How can a binder cover a patch of exposed aromatic rings while accommodating the charged side chains around it? That is the problem posed by this largely helical site on a bacterial DNA polymerase subunit beta, possibly a single domain of the protein. The binder is a nanobody, and both chains are numbered sequentially, without an antibody numbering scheme.

Target: MNKSEALRFFEEHRQVLVGRFGIKRLALFGSVVRDQADKDSDLDVLVEFEPGNPYRRYFDLLFYLEDQLHCPIDLVCADAVRPQILPYIEKEALYVA

Starting nanobody: QVQLVQSGGGLVQAGGSLRLSCAASVRLSDDYVVGWYRQAPGKQRELVADIEEEGKVYYADSGKGRFTISRDNAKNTVYLQMNRLKPEDTAVYYCHAFDEENAQPLAWGQGTQVTVSS

Folding the sequences together gives this model.
Amino acid sequence: MNKSEALRFFEEHRQVLVGRFGIKRLALFGSVVRDQADKDSDLDVLVEFEPGNPYRRYFDLLFYLEDQLHCPIDLVCADAVRPQILPYIEKEALYVA
Amino acid sequence: QVQLVQSGGGLVQAGGSLRLSCAASVRLSDDYVVGWYRQAPGKQRELVADIEEEGKVYYADSGKGRFTISRDNAKNTVYLQMNRLKPEDTAVYYCHAFDEENAQPLAWGQGTQVTVSS
């Protein structure tokens, strides 16, 4: 999965992602964003859910992305990122929703 | 770092039973939800059952009435008892631990094959 393919998918599916999974913000980061991904690379996704318990929405979103993209997904909840690491992720993050 | 080691599984005839085990390298406290998921060839991975804080359980329709999830805190292990197995239960089964307090996925087990012959 390269950067252009990922951005196209998220642009086309933005309404479904936001509406179905209760997403406040969604971003891509990692090797795909840096144009350093190969076909075996994970797609790194940062998600911030609307208020509420994220458990089911996390897996619902994860399985949706895996089904649609057929690549490994590294789905990270923003609340789970260590505060000292989060600024580094946000610096490269490309928000897609 | 949480590690989940699965055991159980294998080949069984329709109508038979299997018990899957998911043993954790750390204590499975009330803060963790442990779920069993399965993936049949060509199908999306799906939730089968999970067990939450205080022992609250959920069963997906596919196994409701036939499957029982339980937790043994002394052994840091979660079990899935599968009774009256059907060929459509054939899949790779995975356990997963999710930390509800910190909104954090922790680990997947390595997967175990369940094959139900007619």

All structures are computed, and each effect reflects a model's assessment of the interface rather than a measurement. Every round mutates the parent, the best design so far. At the outset, the nanobody's framework and CDR loops cover target Y55, Y58, F59 and F63, with salt bridges to target R56 and E66.

What does V33W do in CDR1?

Prediction: The calculation disfavors it. Binder V33 rests against target Y55, whereas the tryptophan variant cannot be placed reliably. The indole may be too large for this spot.

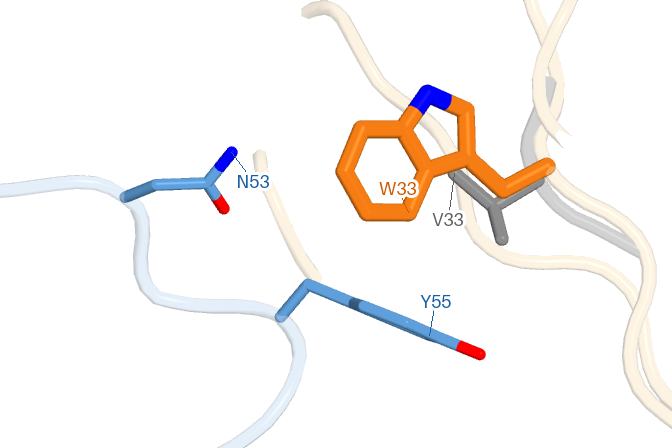
V33W near target N53 and Y55, overlaid on the parent's pose, with the old side chain gray, the new one orange and target residues blue. Only one of the repeated predictions is pictured each time, with dashes for its possible hydrogen bonds; the description keeps to bonds found in a majority of the models.

How does A103I+P105G fare in CDR3?

Prediction: Predicted affinity is lower. Binder A103 only grazes target P54, C77, D79 and A80, while P105 lies against target Y58. The variant's pose is uncertain, and either added bulk at 103 or the loss of proline's ring could be responsible.

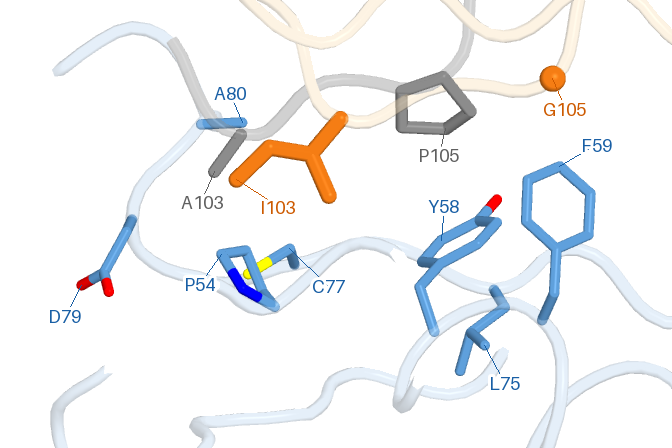
A103I+P105G, with target P54, Y58, F59, C77, D79 and A80.

What follows from D50E+Y58H in CDR2?

Prediction: The pair is predicted to be damaging. Binder D50 hydrogen-bonds to target Y55 and forms a salt bridge with R56, which binder Y58 also contacts. No dependable complex emerges. Glutamate's extra length may misplace the charge, but the histidine could also contribute.

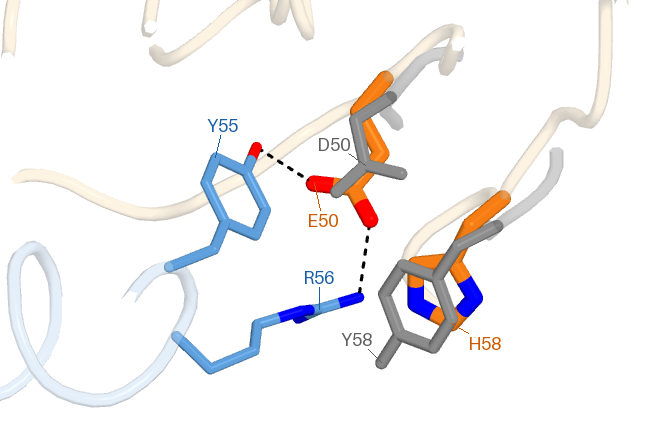
D50E+Y58H, with target Y55 and R56.

What is the effect of D50F?

Prediction: Affinity is expected to fall. Phenylalanine can reproduce neither of aspartate's polar bonds to target Y55 and R56, and it needs much more room. With the binding mode unresolved, crowding is only a plausible explanation.

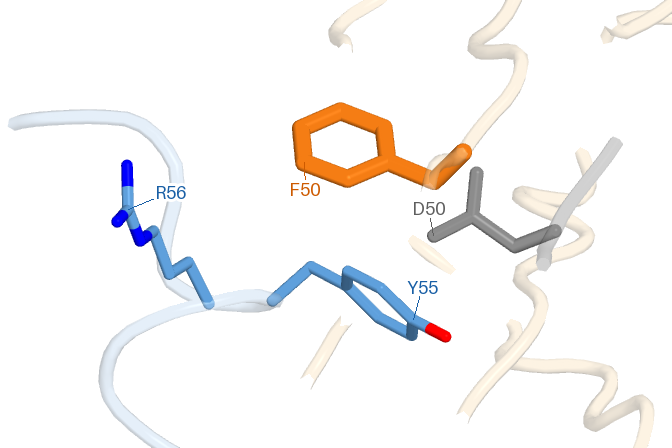
D50F, with target Y55 and R56.

How does the interface respond to Y58N?

Prediction: It is predicted to be tolerated, and the parent stays. Asparagine lies against target R56 as the binder's tyrosine does, suggesting that this contact needs no aromatic ring.

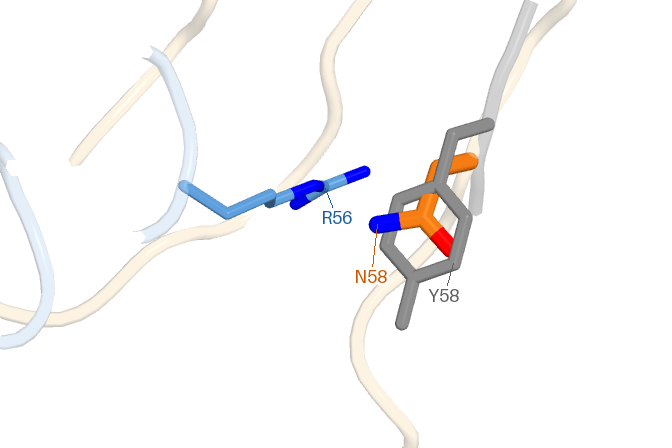
Binder mutation Y58N, with target R56.

What happens with Y58L+E100K?

Prediction: Predicted affinity is about the same, so neither mutation is kept. Binder L58 merely brushes target R56, and K100 gives up glutamate's hydrogen bond to target N53, while binder A103 settles against target C77. The hydrogen bond seems dispensable, although the new packing could offset its loss.

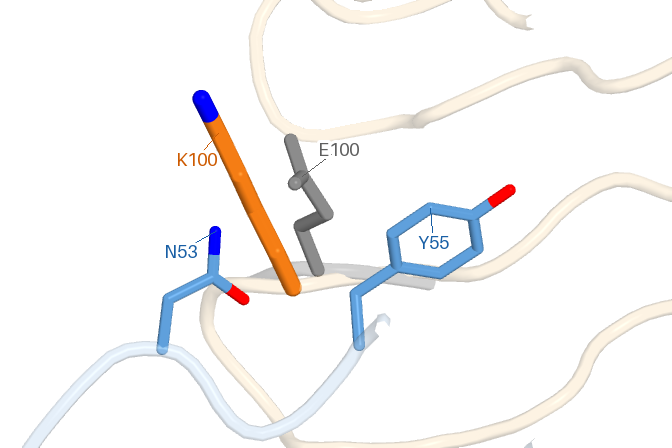
E100K, with target N53 and Y55.

How does A103R+P105A compare with the parent?

Prediction: This pair is disfavored by the calculation. A long cation replaces the binder's alanine near target D79, and the proline against target Y58 gives way to a smaller residue. Without a trustworthy pose, the two effects cannot be separated.

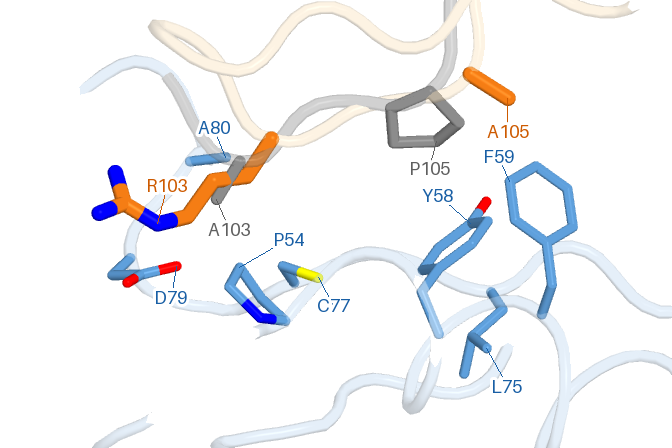
A103R+P105A, with target P54, Y58, F59, C77, D79 and A80.

What does A103N do?

Prediction: The calculation is essentially indifferent, leaving the parent in place. Binder N103 packs against target P54, which alanine hardly reaches. A modest polar side chain apparently fits, but an added contact need not bring a gain.

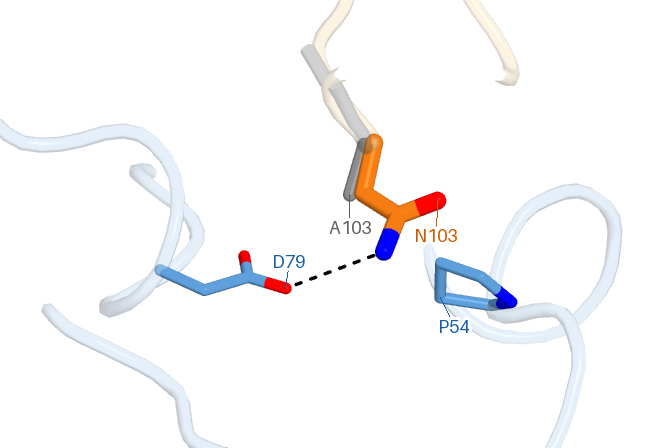
A103N, with target P54 and D79.

What comes of P105W?

Prediction: Modelled affinity is lower. The binder's proline sits against target Y58, and the tryptophan variant has no well-defined placement. Its double ring may exceed the available space, or the loop may adjust poorly to it.

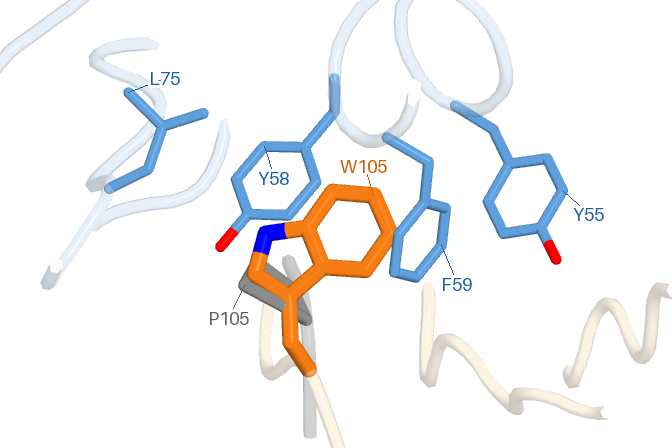
P105W, with target Y55, Y58, F59 and L75.

How does F98Y fare in CDR3?

Prediction: It is predicted to be damaging. Binder F98 nestles among target Y55, Y58 and F59, and adding just a hydroxyl leaves the complex uncertain. That group may lack room or a hydrogen-bonding partner among the rings.

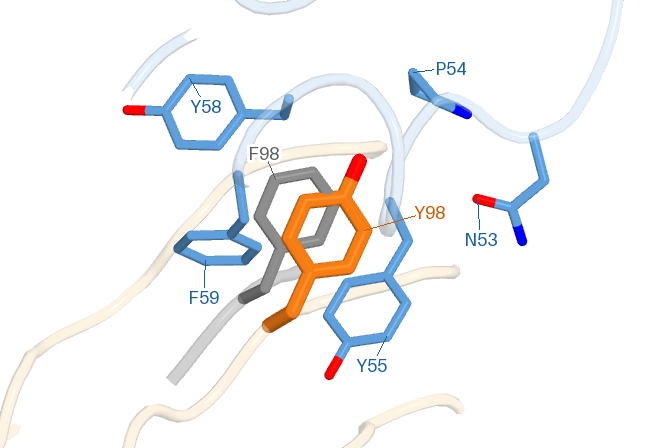
F98Y, with target N53, P54, Y55, Y58 and F59.

What is the effect of D50G+A103S?

Prediction: The calculation favors the pair, which becomes the parent. Binder G50 loses aspartate's bonds to target Y55 and R56, while S103 packs against target C77. Binder L47 now reaches target Y55 and F59, and H96 hydrogen-bonds to Y55 in place of binder Y37. Packing of Y37 on target F59 and of binder Q44 on target F63 disappears. The interface seems to resettle, and neither mutation can take sole credit.

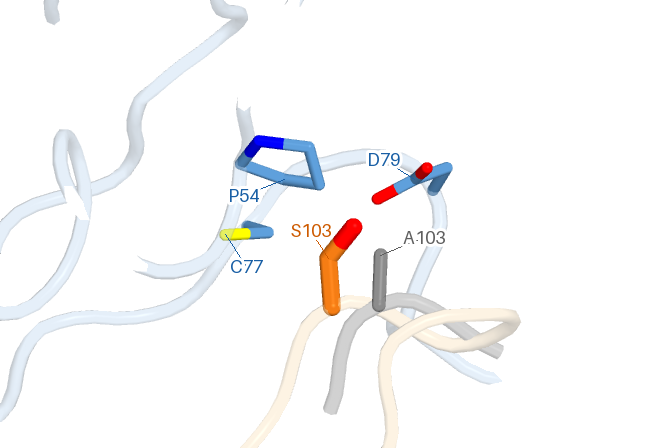
A103S, with target P54, C77 and D79.

What follows from F98I+E100D?

Prediction: Predicted affinity is much lower. In this parent, binder F98 contacts target P54, Y55, Y58 and F59, and E100 also lies against P54. The variant yields no credible pose. Branched isoleucine probably cannot replace the flat ring, though the shorter acid may share the blame.

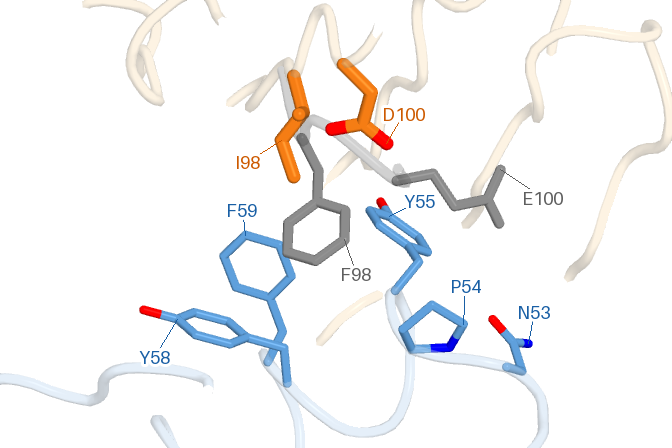
F98I+E100D overlaid on the parent's pose, with target N53, P54, Y55, Y58 and F59.

How does the interface respond to E100L?

Prediction: It is predicted to be advantageous and is carried forward. Leucine only skims target N53, P54 and Y55, so direct packing does not explain the gain. Elsewhere, binder S103 gains a hydrogen bond to target D79, and the backbone of binder Y59 gains one to target R56. The benefit may be indirect.

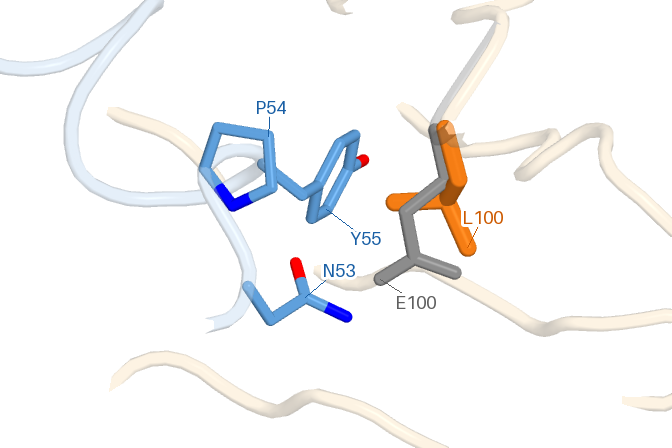
E100L, with target N53, P54 and Y55.

What does V33W do in this parent?

Prediction: The calculation strongly disfavors it. Binder V33 still rests on target Y55, and tryptophan again leaves the pose unresolved. The same direction in both backgrounds suggests a local size limit.

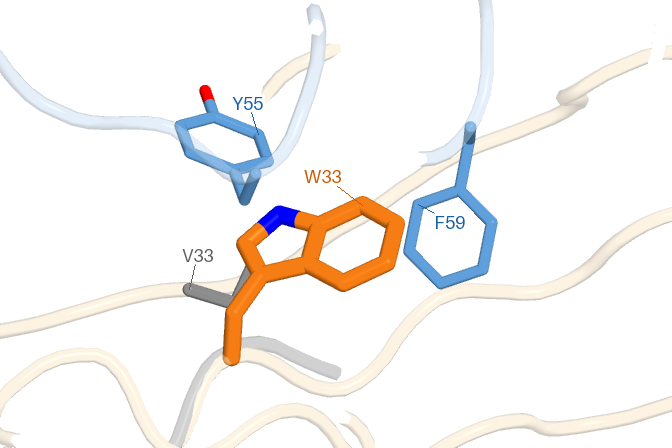
V33W, with target Y55 and F59.

What happens with G50D+P105F?

Prediction: Predicted affinity is much higher, and this becomes the parent. Binder D50 regains its hydrogen bond and packing with target Y55, though not the R56 salt bridge. F105 spans target Y58 and F59, where proline meets only Y58. Binder Y37 and W108 gain packing on target F59 and F63, respectively, while binder L47 leaves target Y55 and F59, and Q44 leaves target D67. A single ring may fit where tryptophan's larger one does not, but the gain belongs to the pair.

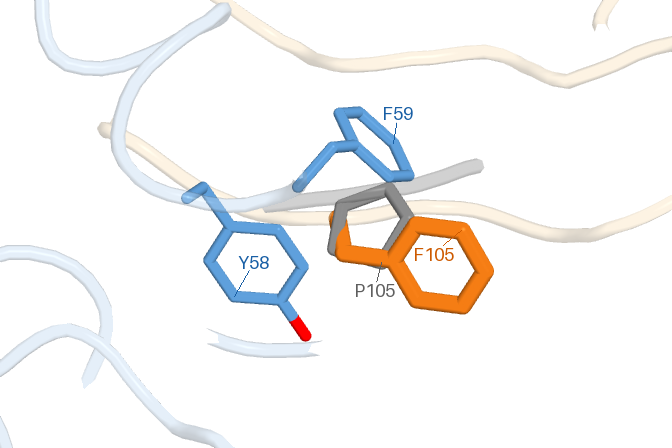
P105F, with target Y58 and F59.

How does Y58F+F105P compare with the parent?

Prediction: The pair is predicted to be highly damaging and is dropped. Binder residue 58 scarcely meets target R56 with either ring, whereas proline at 105 keeps target Y58 but loses F59. Binder H96 also loses its hold on target Y55, and binder R45 its salt bridge to target D67. New contacts, including a restored bridge from binder D50 to target R56, do not compensate. Removing F105 is the likelier cause, although it is not tested alone.

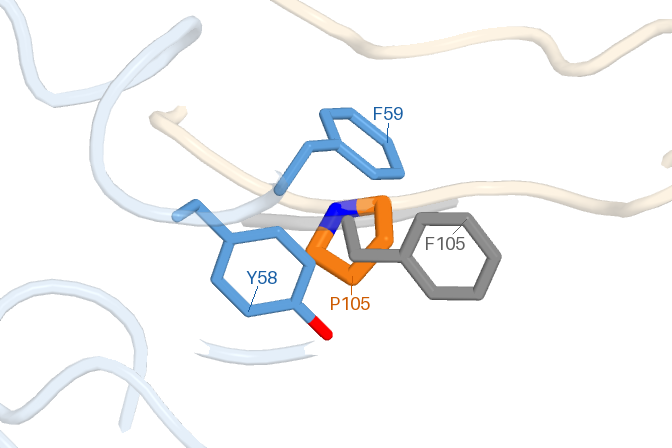
F105P, with target Y58 and F59.

The best design overall carries E100L+A103S+P105F, with D50 back as it began. Its interface is modelled confidently, and its predicted affinity is much higher than that of the starting nanobody.

Final nanobody: QVQLVQSGGGLVQAGGSLRLSCAASVRLSDDYVVGWYRQAPGKQRELVADIEEEGKVYYADSGKGRFTISRDNAKNTVYLQMNRLKPEDTAVYYCHAFDLENSQFLAWGQGTQVTVSS

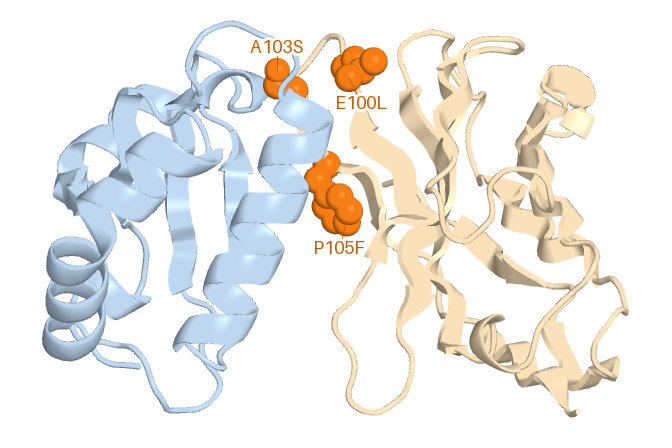
The final complex, with the target pale blue, the binder pale orange and side chains that differ from the start as orange spheres.

For this target, the predictions favor closely fitted coverage of its aromatic patch. Binder F98 lies among target P54, Y55, Y58 and F59, F105 adds a second phenyl ring against Y58 and F59, and framework Y37 and W108 cover F59 and F63. Target Y55 suits a compact valine at binder position 33, with hydrogen bonds from D50 and H96, although glycine at 50 is workable alongside S103.

At the rim, binder R45 pairs with target E66 and D67, while a salt bridge to target R56 appears optional. The predictions favor leucine over glutamate at binder position 100, accept a small or modest polar residue at 103, and allow some latitude at 58. They argue against tryptophan at 33 or 105, phenylalanine at 50, and even the small step from phenylalanine to tyrosine at 98.